# A nanobody against a Vibrio FeoA domain

An N-terminal methionine, its flexible, greasy side chain at the very tip of the protein, distinguished this site on a FeoA domain-containing protein from Vibrio. The binder was a nanobody, numbered here sequentially rather than by an antibody scheme. Every structure and binding outcome below came from computation, not experiment.

Target: MSTVQPGQHYTVDKYTKEMSLDFRHRLMAMGMIPGSTFQVIRKAPLGDPIEIEVKGFLLSLRKKELSLLNISPRKL

Starting nanobody: QVQLVESGGGSVQAGGSLRLSCAASGTISRILAMGWFRQAPGKEREGVAALNILFDITYYADSVKGRFTVSLDNAKNTVYLQMNSLKPEDTALYYCAASRSVSIDLLEPDFYAYWGQGTQVTVSA

Predicted complex (target, then binder):
Amino acid sequence: MSTVQPGQHYTVDKYTKEMSLDFRHRLMAMGMIPGSTFQVIRKAPLGDPIEIEVKGFLLSLRKKELSLLNISPRKL
Amino acid sequence: QVQLVESGGGSVQAGGSLRLSCAASGTISRILAMGWFRQAPGKEREGVAALNILFDITYYADSVKGRFTVSLDNAKNTVYLQMNSLKPEDTALYYCAASRSVSIDLLEPDFYAYWGQGTQVTVSA
Repeated sequence: MSTVQPGQHYTVDKYTKEMSLDFRHRLMAMGMIPGSTFQVIRKAPLGDPIEIEVKGFLLSLRKKELSLLNISPRKL
Repeated sequence: QVQLVESGGGSVQAGGSLRLSCAASGTISRILAMGWFRQAPGKEREGVAALNILFDITYYADSVKGRFTVSLDNAKNTVYLQMNSLKPEDTALYYCAASRSVSIDLLEPDFYAYWGQGTQVTVSA
């Protein structure tokens, strides 16, 4: 079973209503929207936050922030 | 195909402890979440405890918080539910469930696609 690892790809399935409008708008501006794919680039030394790449941009998000998204593994 | 097998159920006096196990097998490399649910006769299935495996975040129903602990041994592909300070109202059939997705809704049964057959826990006064 999978813990988050550098190099892995995931799909954003949908946003949840628990997300603030500000957070939702930040992700939309970066192209991290339902249907998009992101890649995990690295974990900080303590395992959090997580640096990801989406649409060519790097973004650091905390695991708690990422848990507000509905996420699944990228389809092979 | 994911198969889940619960074990560790039984009868115990109030105040006692039990540890449930859920062994996962099959195509489990893409499982990102696992949860424990329970159903007493005549009641709806309810979420008890869940683990966002992807981000290592745990969730608990208010009724079990501080008494139950969910954990994972990923080397054995097994999730556990440690149940302490058991009460008669904890009596139920306990199910393990698994999902290839994660979200904040991990205590909702509809989020899960894979289910075990359950293990009975009976707590007597």

At the outset, the nanobody's I31, M34 and I53 surrounded that methionine, target M1. CDR2 reached across target V4 to the helix around K63 and S67, while CDR3 ran beside the strand from N70 to P73. Each candidate was compared with the parent sequence, the best design up to that point.

1. S101T added a methyl group to a CDR3 serine that rested on target S72. With S101T, the binder was predicted to grip the target worse. Threonine kept S72 and also reached I71, so the contacts did not explain the loss.

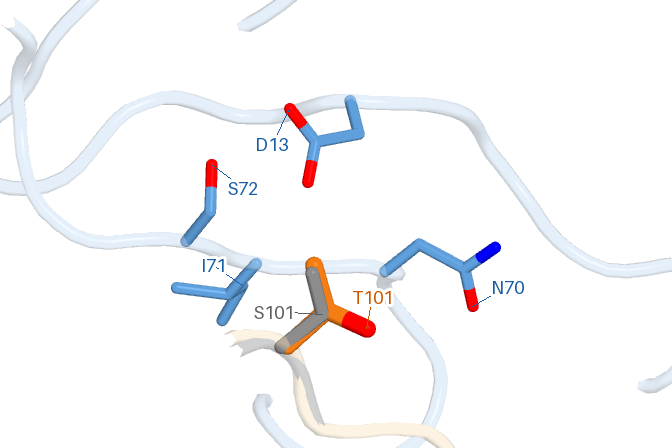
S101T beside target N70, I71 and S72, with the old side chain gray, the new one orange and target residues blue. In every panel, a dashed line is a polar contact in that particular model; a bond that most other predictions lack is treated as absent in the text.

2. Y59W enlarged a CDR2 tyrosine that only grazed target S67. The modelled interaction lost a great deal of strength against the parent sequence. No reliable bound structure emerged; perhaps the indole fitted poorly at the rim, though so faint a contact offered little explanation.

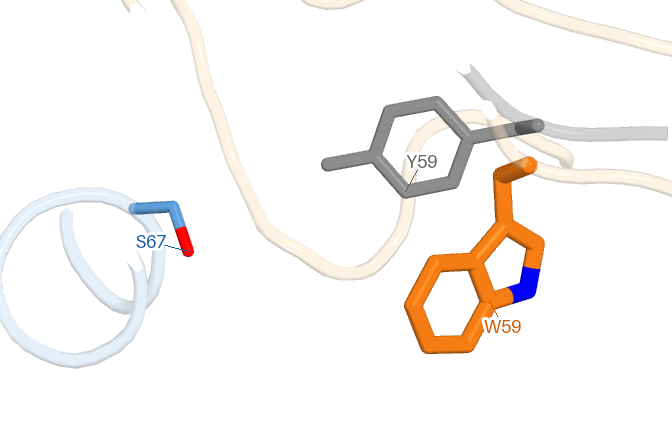
Y59W near target S67.

3. S103V replaced a CDR3 serine lying against target N70. Under this substitution, interaction was predicted to be strongly disfavoured, and the binder could not be placed with confidence. A branched, nonpolar side chain may have crowded this polar spot or restricted the loop.

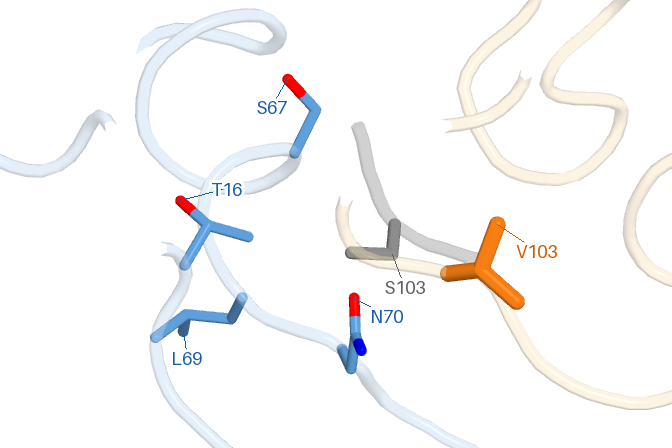
S103V among target T16, S67, L69 and N70.

4. L54F altered a CDR2 leucine that packed against target V4 and Y10 and shared a backbone hydrogen bond with V4. In the prediction, L54F impaired binding severely, leaving no dependable complex. A flat, rigid ring may have matched this surface less well than leucine.

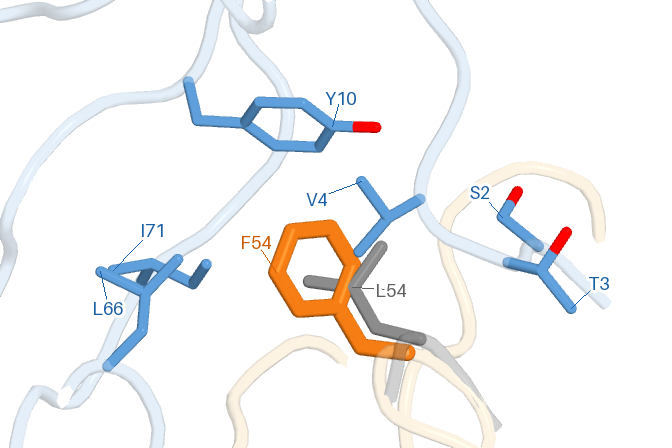
L54F with target V4, Y10 and their neighbours.

5. R100T shortened a CDR3 arginine that brushed target I71, S72 and P73. As for this candidate, it ended up with better predicted binding and became the parent sequence. Threonine barely reached S72 and P73, but binder I28 now packed against target M1. Shedding a long, charged side chain that did little at the interface may have let the loops settle.

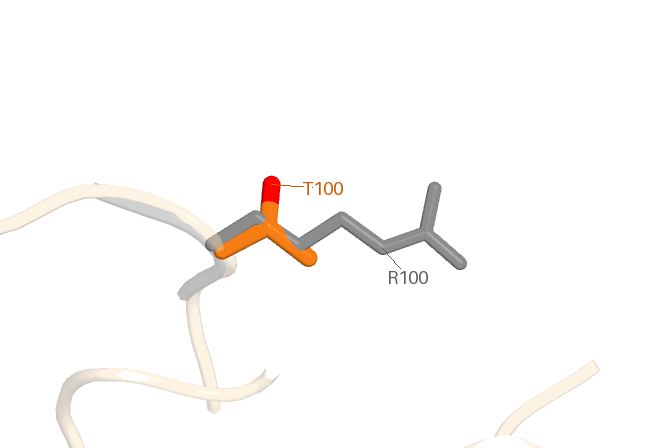
R100T, with no target residue close enough to be drawn.

6. I57S made a small, polar residue of a CDR2 isoleucine that leaned on target K64. With I57S, the modelled grip was far worse, and no credible binding mode remained. Lysine's hydrocarbon stem offers a nonpolar surface, which serine was probably too short and polar to cover.

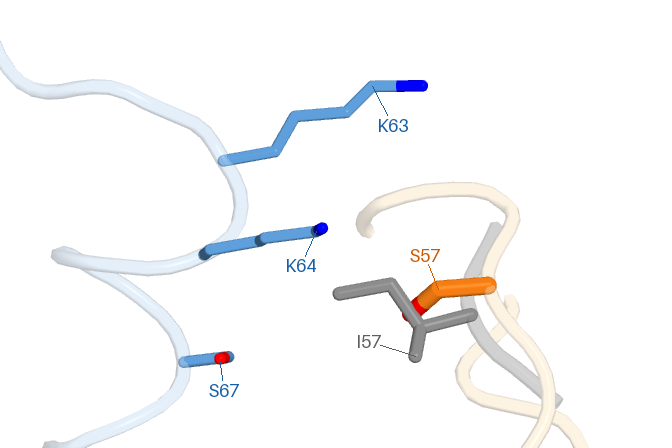
I57S beside target K63, K64 and S67.

7. S103G and I104V trimmed adjacent CDR3 residues: the serine packed against and hydrogen-bonded to target N70, and the isoleucine lay on T16 and E18. The computed interaction gained strength, and both substitutions were carried forward. Glycine only skimmed target S67, L69 and N70, while valine kept T16 and E18 and added L68; binder S101 lost its contact with S72. A more pliable loop may have seated the valine better, but neither substitution could be credited alone.

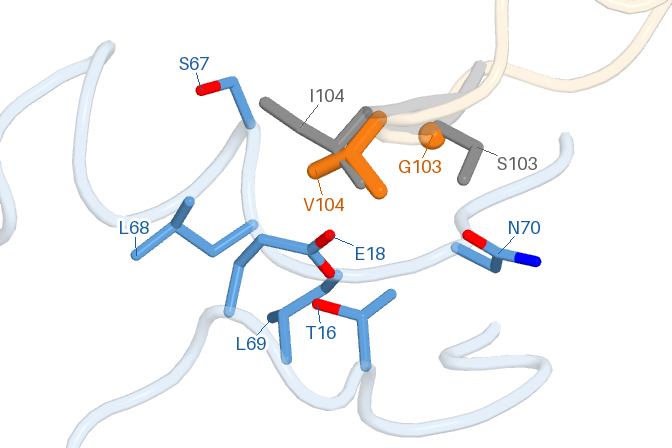
S103G and I104V near target T16, E18, L68 and N70.

8. F55Y added a hydroxyl to the CDR2 ring nestled among target V4, K63, L66, S67 and I71. Under F55Y, interaction was expected to be heavily disfavoured, with no trustworthy complex to inspect. This largely nonpolar pocket probably lacked either room or a hydrogen-bonding partner for the hydroxyl.

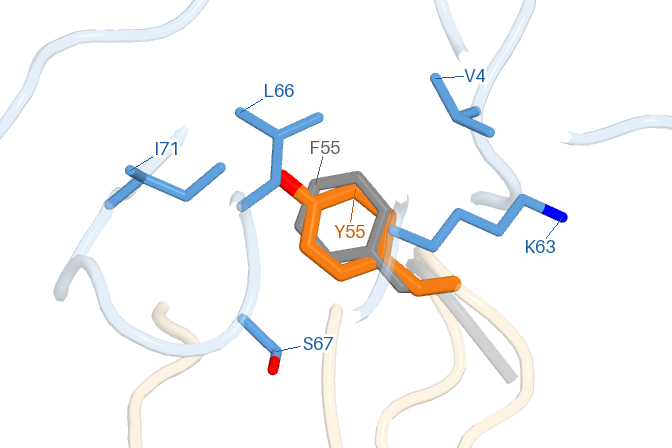
F55Y among target V4, K63, L66, S67 and I71.

9. T100R and V104F changed a threonine that grazed target I71, S72 and P73 and a valine that sat on T16, E18 and L68. Together they probably impaired binding greatly. Arginine made the same faint contacts, phenylalanine lost T16, and binder I28 no longer packed on target M1. Restoring arginine plausibly undid the gain of candidate 5, so the ring's share of the loss was uncertain.

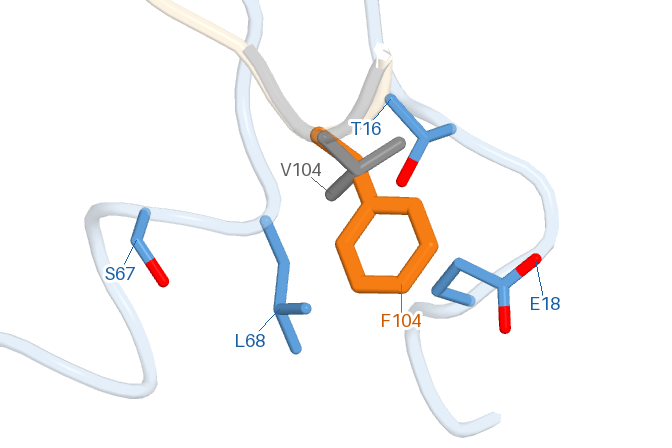
V104F beside target T16, E18, S67 and L68.

10. L32G removed a CDR1 side chain that lay against target Y10, S72 and P73. The binder ended up binding better in the model, and this became the parent sequence. Glycine barely met target S2, and binder S29 lost its backbone hydrogen bond to that residue. However, binder L54 gained a backbone hydrogen bond with S2 and packing on T3, and binder T100 settled onto P73. The leucine had perhaps held neighbouring loops away from the target.

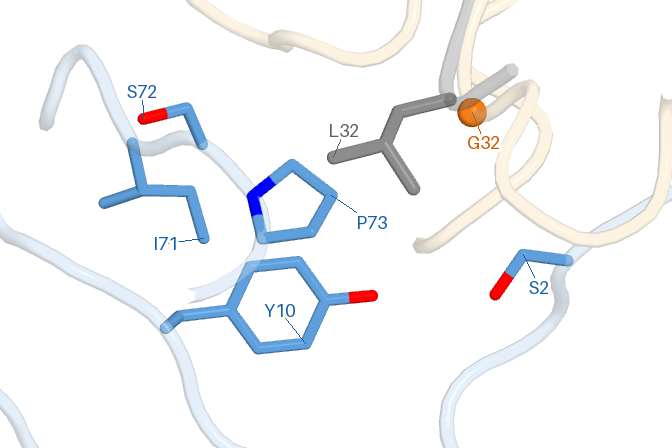
L32G with target S2, Y10, S72 and P73.

11. G32D and V104R introduced charges at the glycine near target S2 and the valine on T16, E18 and L68. With both, the predicted grip was far worse and the binder's position unresolved. Aspartate may have refilled the space opened in CDR1, or arginine may have been too large despite the nearby acidic E18; the effects could not be separated.

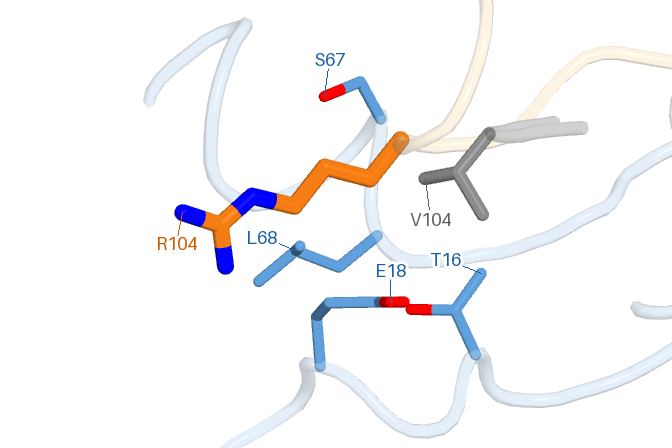
V104R near target T16, E18, S67 and L68.

12. F55D exchanged the ring packed among target V4, K63, L66, S67 and I71 for a carboxylate. The modelled interaction lost much of its strength, and no convincing complex formed. Any attraction to K63 apparently could not repay the lost nonpolar packing. As with tyrosine, polarity seemed unwelcome here.

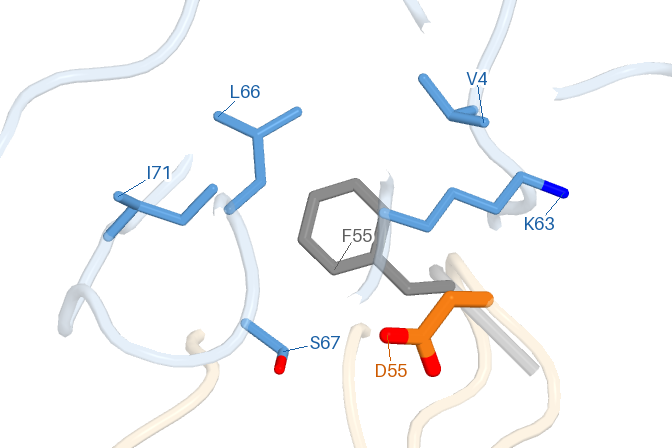
F55D laid onto the earlier design's pose, among target V4, K63, L66, S67 and I71.

13. Y59K and V102I altered the tyrosine at the edge of target S67 and a CDR3 valine that packed on I71 and hydrogen-bonded to it, backbone to backbone. Under this pair, interaction was predicted to be strongly disfavoured, without a reliable bound arrangement. Lysine may have been repelled by the helix's own lysines, or isoleucine may have strained the backbone pairing; neither was tested alone.

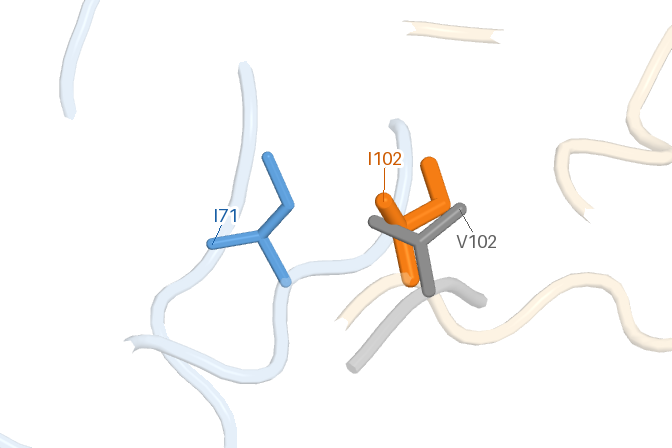
V102I beside target I71.

14. V102Y placed an aromatic ring at that same valine, paired with target I71. It probably impaired binding severely, as no confident placement was found. Backbone pairing holds two chains close, and tyrosine may have been too bulky to allow it.

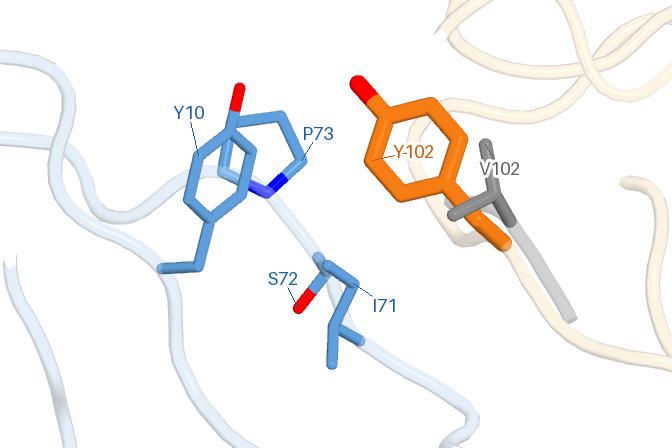
V102Y with target Y10, I71, S72 and P73.

15. L54W and S101Y enlarged the leucine on target T3, V4 and Y10, whose backbone bonded to S2 and V4, and the serine on S72. This candidate ended up with worse predicted binding. Tryptophan kept V4 and Y10 and reached I71, S72 and P73, while tyrosine stayed on S72. New contacts appeared elsewhere, including binder A24 on target M1, but binder positions 31 and 54 both lost their backbone bonds to S2. The pair seemed to trade backbone fit for side-chain contact. Because a complex survived with tryptophan, size alone did not explain the L54F result.

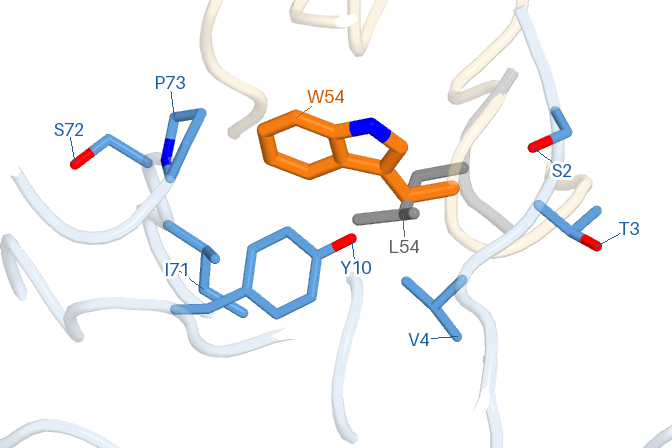
L54W among target S2, V4, Y10, I71 and P73.

16. N52Q and V104I lengthened a CDR2 asparagine that just reached target S67 and the valine on T16, E18 and L68. With these substitutions, the computed grip was far worse, and no dependable structure resulted. Isoleucine had been accommodated in the starting design, which cast suspicion on glutamine, although the surrounding loops had since changed.

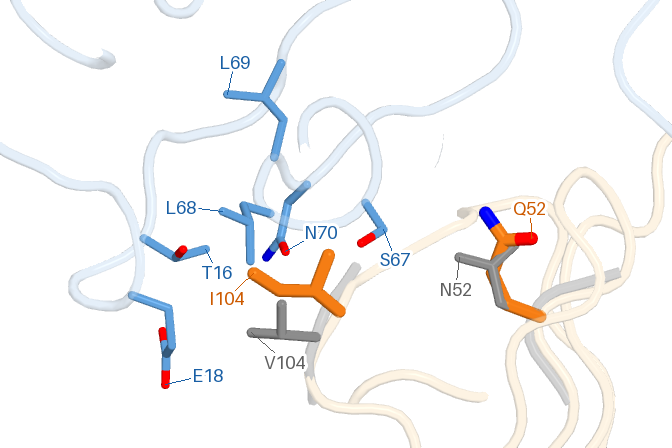
N52Q and V104I laid onto the earlier design's pose, near target T16, E18, S67 and L68.

Candidate 10 was the best overall. It carried L32G, R100T, S103G and I104V, and was predicted to bind far better than the starting nanobody, through a confidently modelled interface.

Final nanobody: QVQLVESGGGSVQAGGSLRLSCAASGTISRIGAMGWFRQAPGKEREGVAALNILFDITYYADSVKGRFTVSLDNAKNTVYLQMNSLKPEDTALYYCAASTSVGVDLLEPDFYAYWGQGTQVTVSA

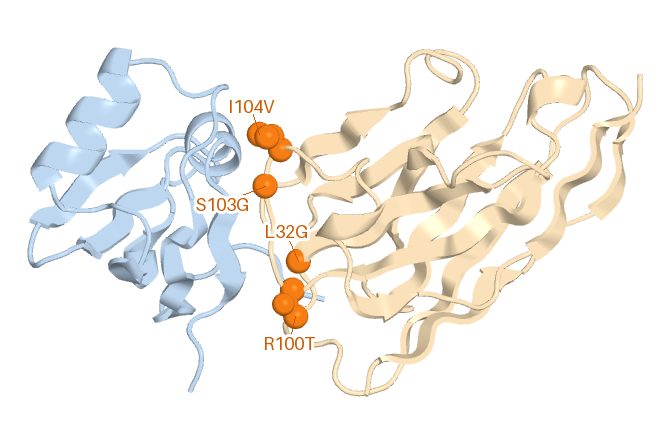
The final complex, with the target pale blue, the binder pale orange and side chains that differ from the start as orange spheres.

The predictions favoured a close backbone fit supported by nonpolar packing. Binder I28, I31, M34 and I53 enclosed target M1, while backbone hydrogen bonds joined binder I31 and L54 to the target's N-terminal segment and binder V102 to target I71. The preferred binder side chains were phenylalanine at 55 for the pocket, leucine at 54, isoleucine at 57 against target K64, and a compact valine at 102. Small residues did best nearby: glycine at 32, threonine at 100, serine at 101, and glycine with valine at 103 and 104. The models argued against polar groups at 55 and 57, larger rings at 54, 59 and 102, branching at 101 and 103, and adding bulk merely to touch more of the target.